# A nanobody against an HD domain-containing protein

An arginine stands on a helix of our target, an HD domain-containing protein from Micrococcaceae, in a site that also holds acidic residues and small nonpolar ones. What should a 114-residue nanobody offer such a surface? Every structure and binding effect we discuss comes from computation, and none from measurement.

The target sequence: MGDALADFDEDIQIAGYLHDIAEDTPITRQALLEMGVSERAVDIIERVTRRFHDDPDDYDAGIRFVAEDHDATLVKIADNAHNSLPERVKALAEKWPDKPPVTRYADARPVLYTAVPREEVRMILERINPYLIPELDEIVPE

The starting nanobody: QVQLVESGGGLVQVGGSLRLSCVVSGSITKYAVYGWYRQAPGKRREMVADIDGSGKALYAGSVKGRFTISRDNAKKTSYLQMNNVKPEDTGVYYCRLLVNGGYWGQGTQVTVSS

Predicted complex (target, then binder):
């Protein structure tokens, strides 16, 4: 996932690497700052990580909140593309058998893909999930 | 190329109603998210409502139940119906198109008076 963001600035890349840790642990903004993470990278991490949102259970609102920030959108596109890989879909379905997460990932893509320049989305998808490029072309034609 | 023009702002009494319109010129994808934001004097611009290509709308808590966003794709127009307005709704209202980092209109003033 972090490699998908390799062409973007360091704060975006760092946020991509740390997003999973921030999602899976109770790490705080202050702890991240004390580790030497920049304020901008922490701002991106907080925006993309549902437990920092006003209503973490409202996934759609979270996506709209992410889409208001260019850098956060790029991180979320990479996360969405990774979780849409076949092996990832299988792993997530085993972890969450009651409700398949693939539907909400698909529903998020039109919002995320329109929010930033199309070529930046393409750069991410080419690195991590090229099967989504036809969907990008449908949502944001050249 | 893409331009957004708001209209419908003005003076409205507390408890009254006002409808804002935003017309988009230029080519846009049907998946584009329309948004309405507002800025009161001395405050930061804040989200009021948005609506995605499937027609799903989201609202700021302060306007939920009072404001309604809608879109007309054929006219490339977004509407914000403001009902039961309050003094805190006073501000400049901006249309936004969440495409390529965002396009903004020039803003339309809404003033709520008693």
């Amino acid at each position: 996932m972090g490699d998908a963001l390799a062409d973007f600035d360091e704060d975006i890349q760092i946020a991509g690497y740390l997003h999973d840790i921030a999602e899976d642990t109770p790490i705080t903004r202050q702890a991240l700052l004390e580790m030497g993470v920049s304020e901008r990278a922490v701002d991106i991490i907080e925006r993309v990580t549902r437990r920092f949102h006003d209503d973490p259970d409202d996934y759609d609102a979270g996506i709209r909140f992410v889409a208001e920030d260019h850098d956060a959108t790029l991180v979320k596109i990479a996360d969405n593309a990774h979780n849409s890989l076949p092996e990832r879909v299988k792993a997530l379905a085993e972890k969450w058998p009651d409700k398949p997460p693939v539907t909400r990932y698909a529903d998020a893509r039109p919002v995320l893909y329109t929010a930033v320049p199309r070529e930046e989305v393409r750069m991410i998808l080419e690195r991590i999930n090229p099967y989504l490029i036809p969907e990008l072309d449908e949502i944001v034609p050249e | 190329q893409v331009q957004l023009v708001e209209s419908g702002g003005g003076l409205v009494q507390v408890g009254g109603s006002l409808r804002l319109s935003c017309v988009v010129s230029g080519s846009i994808t049907k998946y584009a998210v329309y948004g309405w934001y507002r800025q009161a004097p001395g405050k930061r611009r804040e989200m009021v409502a948005d609506i995605d290509g499937s027609g799903k709308a989201l609202y700021a808590g302060s306007v939920k139940g009072r404001f309604t966003i809608s879109r007309d794709n054929a006219k490339k127009t977004s509407y914000l119906q403001m009902n039961n307005v309050k003094p805190e709704d006073t501000g400049v209202y901006y249309c936004r198109l969440l495409v390529n980092g965002g396009y903004w209109g020039q803003g339309t003033q809404v003033t709520v008076s008693s």

Numbering runs sequentially along each chain, with no antibody scheme. The arginine is target R64, and at the outset it pairs with D50 and D52 in the binder's CDR2 loop. CDR1 lies against target P110, V111, E138 and I139, while CDR3 makes backbone hydrogen bonds with target T114 and A115. Each step makes one replacement in the best design so far, which we call the template.

1. Would swapping the template for the V99G variant improve our hit? No, the prediction is a setback. In CDR3, V99 only grazes target T114 and A115, and glycine sits just as lightly by A67, A115 and V116. Its binder neighbours N100 and G101, however, lose their backbone hydrogen bonds to target T114 and A115. Valine restricts a backbone much more than glycine does, so it may help hold this loop in shape.

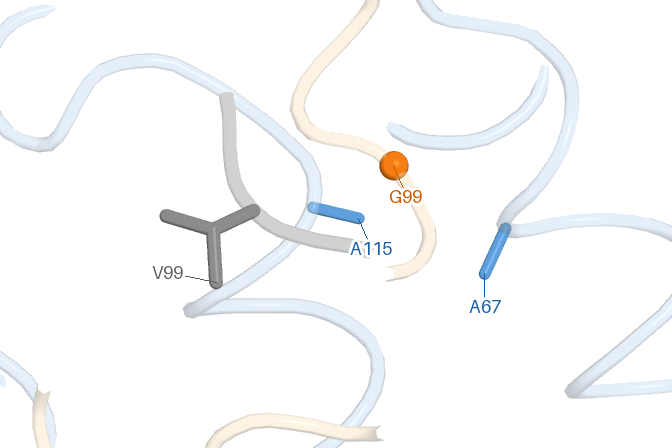
V99G near target A67 and A115, with the old binder laid onto the new pose, the old side chain gray, the new residue orange and the target's residues blue. The close-ups each come from a single predicted structure, whose polar contacts are dashed; some don't hold up in repeat predictions, and the text doesn't count them.

2. Where does the D52Y variant land relative to the template? Below it in predicted binding. D52 packs against target R64 and forms a salt bridge with it, whereas tyrosine rests on target D60 and D107. The pose shifts, and CDR1 gives up contacts with target P110, V111 and the I139 backbone while finding others at E135 and E138. These apparently cannot repay the lost charge pair and original seating.

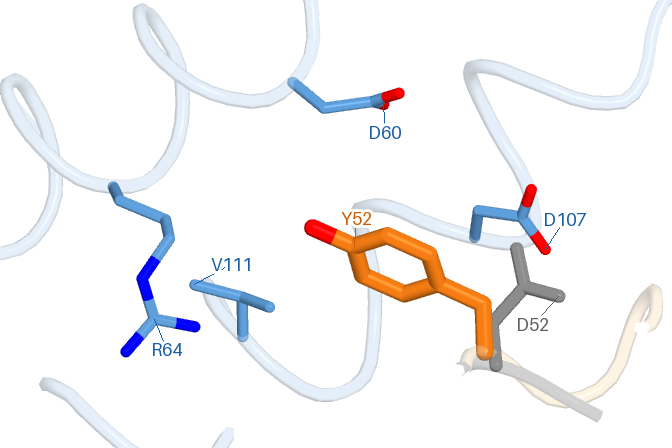
D52Y with target D60, R64, D107 and V111, the old binder laid onto the new pose.

3. What's the likely effect of V33I? Likely a large loss in binding. Either side chain at this CDR1 position rests on target V111. Elsewhere, framework Y37 loses its hydrogen bond to target E68, and CDR3 rearranges its contacts. Perhaps the extra carbon crowds a snug fit, though the local contact alone does not explain so large a drop.

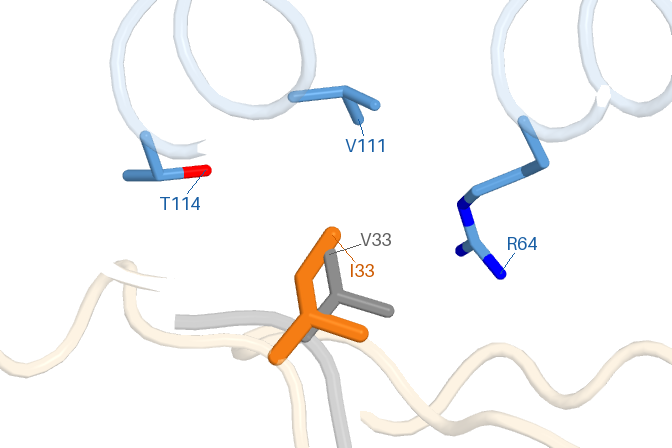
V33I with target R64, V111 and T114.

4. After Y31G, does the binder hold the target more or less avidly? Far less avidly, by prediction. The tyrosine in CDR1 lies against target P110, E138 and I139, while glycine offers only a backbone hydrogen bond to T114. Binder T29 also loses its bond to the target's I139 backbone, suggesting that the ring both covers this patch and steadies its own loop.

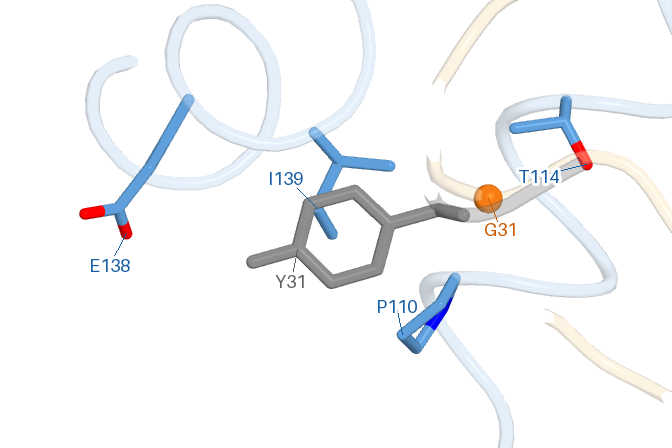
Y31G with target P110, T114, E138 and I139.

5. Can we order L58I without worrying about losing binding? Yes, binding is expected to improve. Leucine in CDR2 touches target A61 and R64, and isoleucine keeps both while reaching D60 as well. The two side chains are the same size, so branching closer to the backbone probably fits this helix better. We carry L58I into the template.

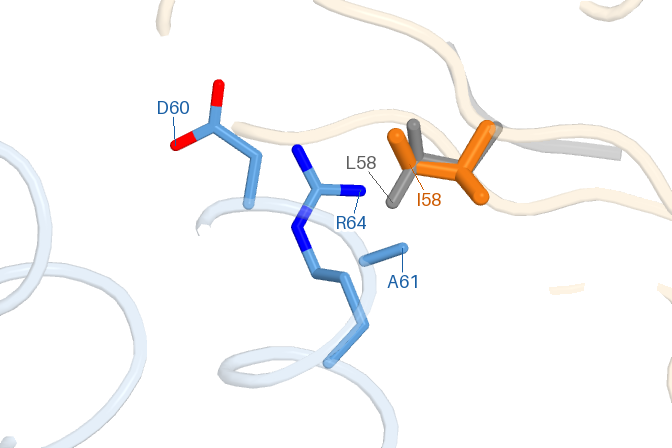
L58I with target D60, A61 and R64.

6. True or false: I51L would boost the binder's affinity for the target? False; predicted affinity falls sharply. This CDR2 residue hardly reaches target R64 in either form, and modelled contacts elsewhere do not account for the loss. Since it sits between binder D50 and D52, its shape might matter for supporting their loop, but that is conjecture. I51 stays.

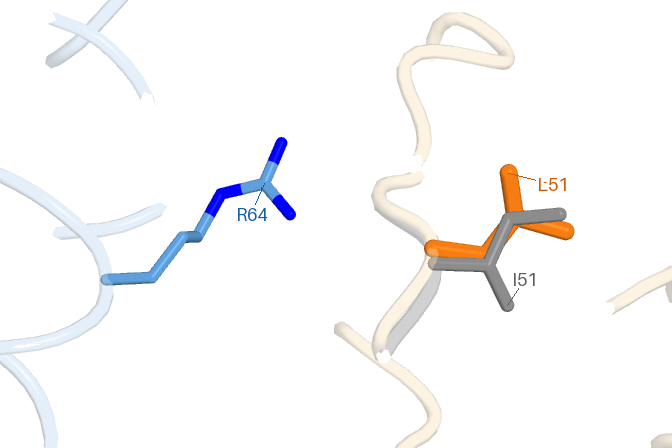
I51L beside target R64.

7. Would trading the template for the T29N variant improve our hit? Yes, an improvement is predicted. In CDR1, threonine and asparagine both touch target T114 and hydrogen-bond to the I139 backbone. The differences lie elsewhere: binder R96 and L98 settle against target E68, with R96 bonding to its backbone, while binder Y31 loses a hydrogen bond to target E138. Asparagine's longer reach may let the binder seat differently while keeping the I139 bond. T29N joins the template.

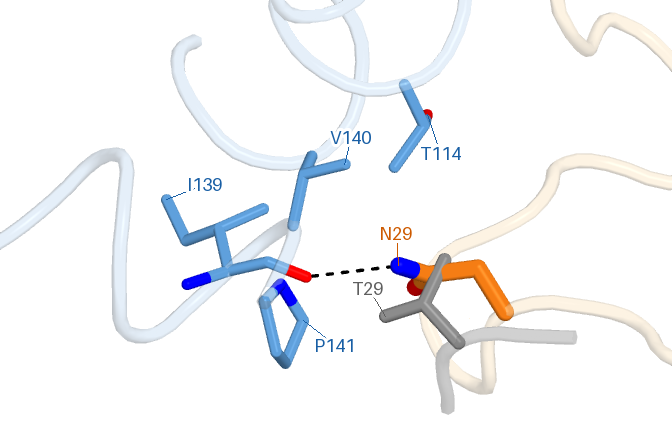
T29N with target T114, I139, V140 and P141.

8. Where does the G102P variant land relative to the template? Above it in computed binding. This CDR3 glycine has no lasting contact with the target, and proline merely brushes A115. Yet binder Y31 gains packing and a hydrogen bond with target E138, and binder L98 meets target T114, although N29 leaves T114 and R96 leaves E68. With so little direct contact, proline plausibly helps by stiffening the loop. We keep G102P.

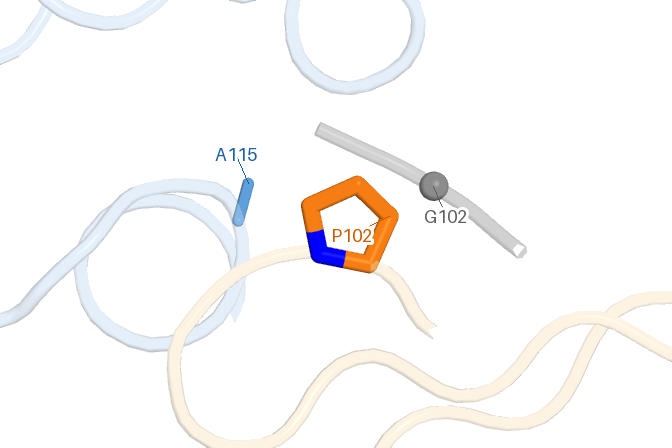
G102P beside target A115.

9. What's the likely effect of Y31G on this newer template? Likely a large loss in binding. Packing against target P110, E138 and I139 and the hydrogen bond to E138 give way to a backbone bond with T114. The pose shifts, and binder N29 lets go of the target's I139 backbone. The replacements we have kept do not seem to make the ring dispensable.

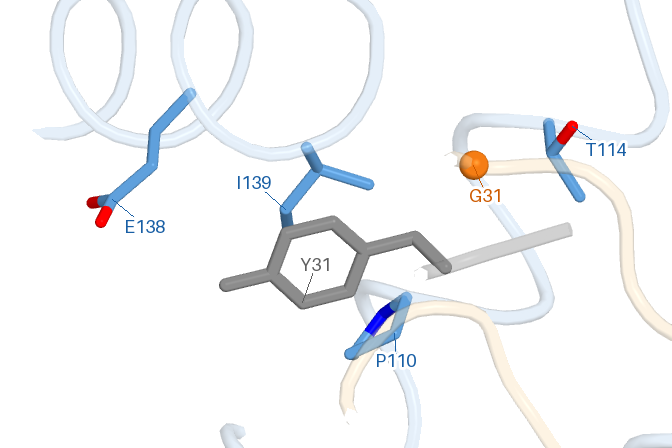
Y31G with target P110, T114, E138 and I139.

10. After D50S, does the binder hold the target more or less avidly? Apparently neither; modelled binding looks about the same. The salt bridge to target R64 disappears, but serine still packs against the arginine and hydrogen-bonds to it through both side chain and backbone. Binder M47 also comes against target R64 and E68. These contacts may together make up for the missing charge. With no clear gain, the template retains D50.

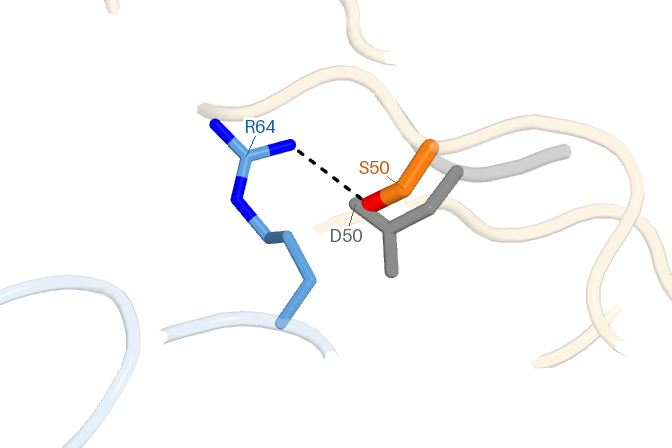
D50S beside target R64.

11. Can we order Y31W without fear of losing binding? No, binding is predicted to drop steeply. Tryptophan still covers target P110 and I139, but it abandons E138 and hydrogen-bonds to the I139 backbone, where binder N29 loses its own bond. Binder D52 and K56 also shed contacts with target R64. An aromatic ring alone seems insufficient, perhaps because this larger one puts its hydrogen-bond donor in a different place.

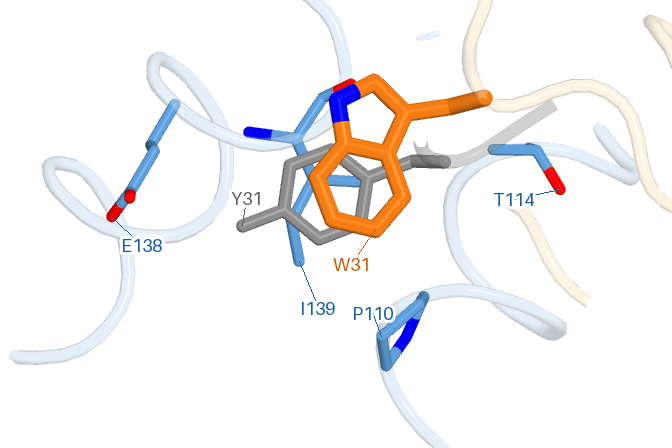
Y31W with target P110, T114, E138 and I139.

12. True or false: Y31H would raise the binder's affinity? False; computed affinity goes far down. Histidine touches target P110, T114 and I139 but neither packs against E138 nor bonds to it. CDR3 also rearranges, losing the bonds from V99 to target T114 and from N100 to target R118 while making other contacts. The smaller ring is probably too short to span the patch as tyrosine does.

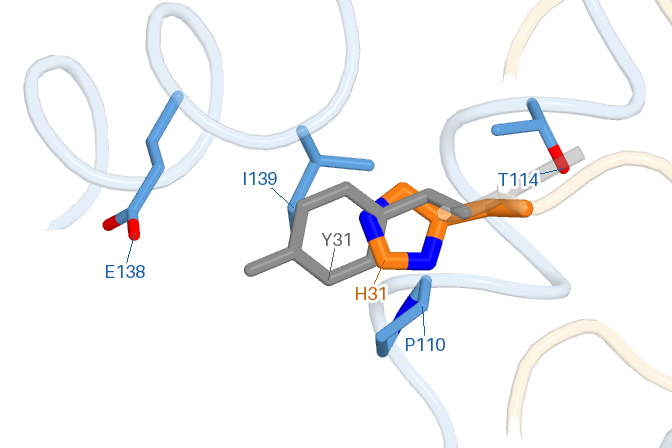
Y31H with target P110, T114, E138 and I139.

13. Would swapping the template for the D50G variant improve our hit? No, a major setback is predicted. Glycine removes the side chain that packs and pairs with target R64, and the variant finds no reliable placement on the target, so we have no new contacts to read. Set beside serine, this suggests that the position can spare its charge but needs a polar group for the arginine. Added backbone flexibility may also hurt.

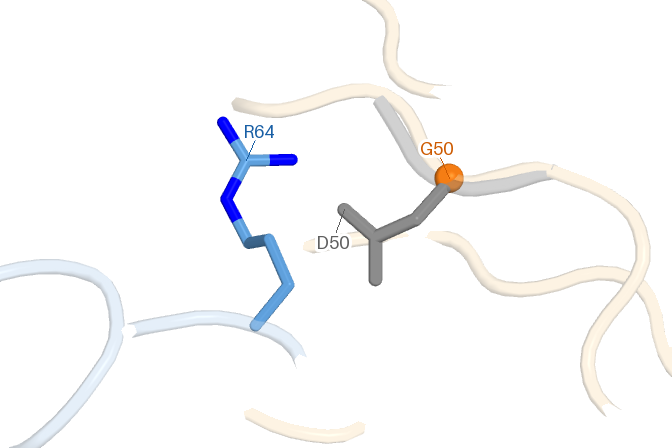
D50G beside target R64, the variant laid onto the earlier design's pose.

14. Where does the D50Y variant land relative to the template? Far below it in predicted binding. Aspartate's charge pairing with target R64 is no longer possible, and no trustworthy arrangement of the complex emerges. Tyrosine has a hydroxyl, as serine does, but carries it at the end of a large ring, for which there is presumably no room beside the arginine.

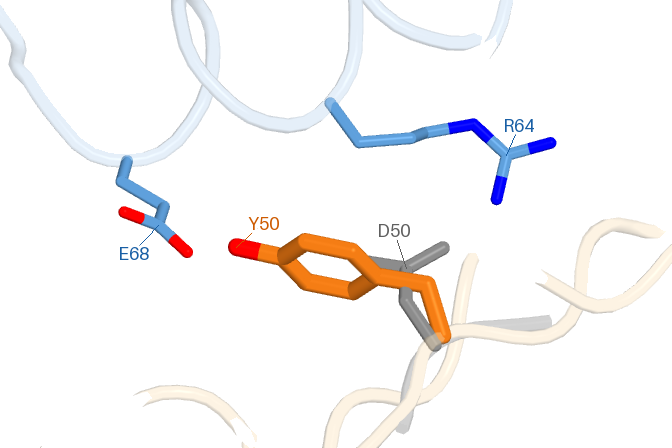
D50Y with target R64 and E68, the variant laid onto the earlier design's pose.

15. What's the likely effect of Y31N? We expect a heavy loss in binding. Asparagine touches target I139 and hydrogen-bonds to its backbone, while its own backbone bonds to target T114. It leaves target P110 and E138, however, and binder N29 loses its bond to I139. New hydrogen bonds from a short side chain appear to be poor payment for the ring's broad coverage.

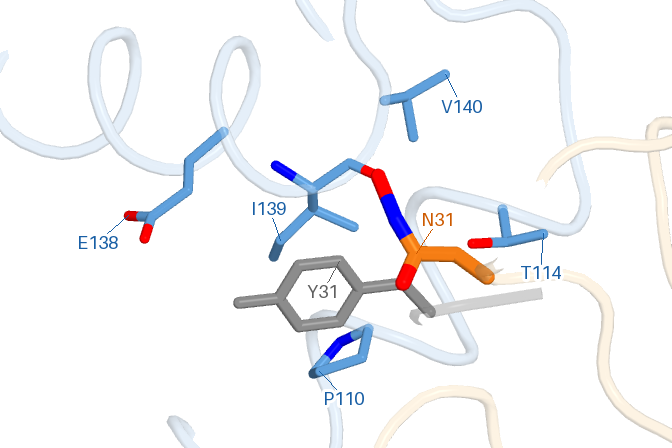
Y31N with target P110, T114, E138, I139 and V140.

16. After Y31M, does the binder hold the target more or less avidly? Much less avidly, as modelled. Of tyrosine's partners on the target, methionine retains only I139. Binder N29 loses its backbone partner there, and binder D52 loses its salt bridge to target R64, although new bridges form from binder R44 and K56 to target D54 and D107. A flexible nonpolar chain seemingly cannot stand in for a flat ring with a polar tip.

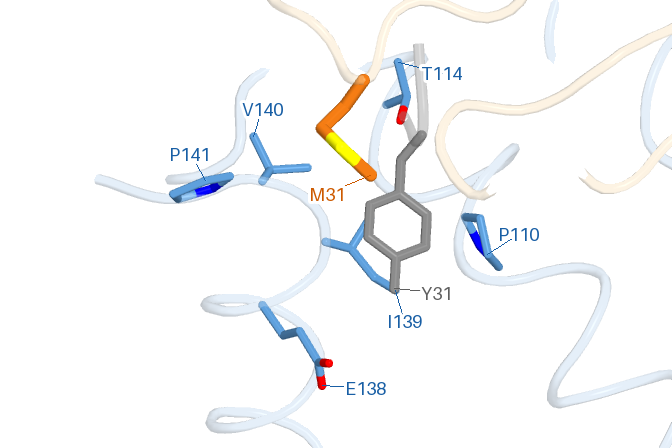
Y31M with target P110, T114 and E138 through P141.

17. Can we order D50W without worrying about losing binding? No, predicted binding drops severely. The small acid paired with target R64 becomes the bulkiest side chain of all, and the complex is too uncertain for us to describe its contacts. As with tyrosine at this position, crowding beside the arginine is a reasonable inference.

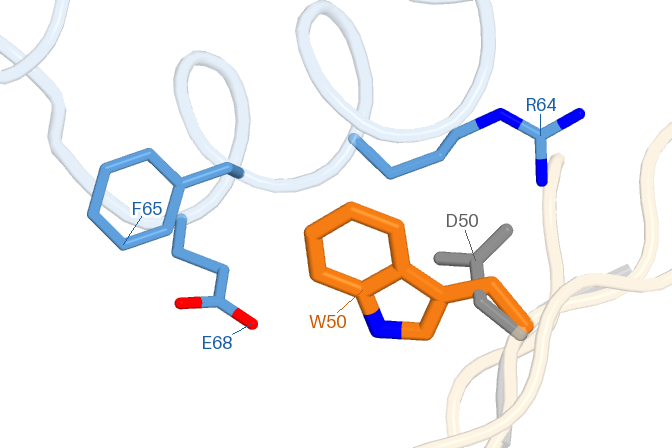
D50W with target R64, F65 and E68, the variant laid onto the earlier design's pose.

18. True or false: N29L would boost the binder's affinity? False; predicted affinity goes down. Leucine is close to asparagine in size and finds packing against target V140 and P141, but its side chain cannot hydrogen-bond to the I139 backbone. Both threonine and asparagine make that bond, which appears to be worth more than the nonpolar contact. N29 stays.

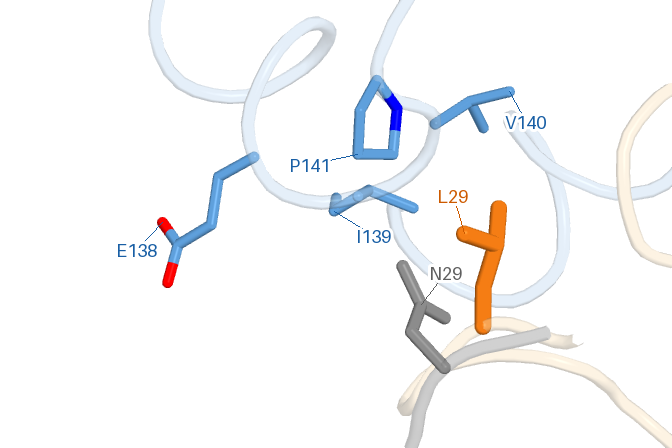
N29L with target E138, I139, V140 and P141.

The best design overall carries T29N/L58I/G102P. It is predicted to bind far better than the starting nanobody, and its interface is modelled with confidence.

Its sequence: QVQLVESGGGLVQVGGSLRLSCVVSGSINKYAVYGWYRQAPGKRREMVADIDGSGKAIYAGSVKGRFTISRDNAKKTSYLQMNNVKPEDTGVYYCRLLVNGPYWGQGTQVTVSS

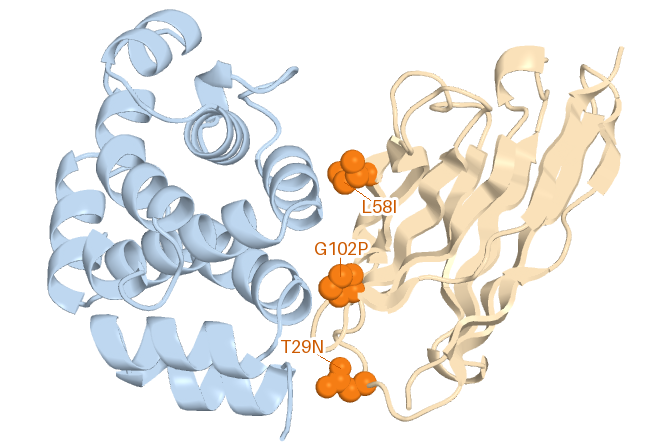
The whole final complex, with the target pale blue, the binder pale orange and the side chains of T29N/L58I/G102P as orange spheres.

So what does this target want from a binder? Around target R64, the predictions favor small polar side chains: aspartate at binder position 52, and aspartate or serine at 50. Isoleucine is preferred to leucine at 58, where it covers target D60, A61 and R64. Binder K56 pairs with target D60 and binder Y37 bonds to target E68, though no step tests either directly.

At the patch formed by target P110, E138 and I139, the predictions strongly favor tyrosine at binder position 31, the only residue tried that spans it and hydrogen-bonds to E138. Nearby, position 29 does best with a donor for the I139 backbone, asparagine ahead of threonine. CDR3 binds largely through backbone hydrogen bonds along target T114 to R118, and seems to benefit from restraint, since valine at 99 and proline at 102 both fare better than glycine.

The same predictions counsel against replacing binder Y31, putting glycine or a large ring at 50, or trading D52 for tyrosine. They also favor leaving V33 and I51 alone, where even one added or relocated methyl group carries a large computed cost.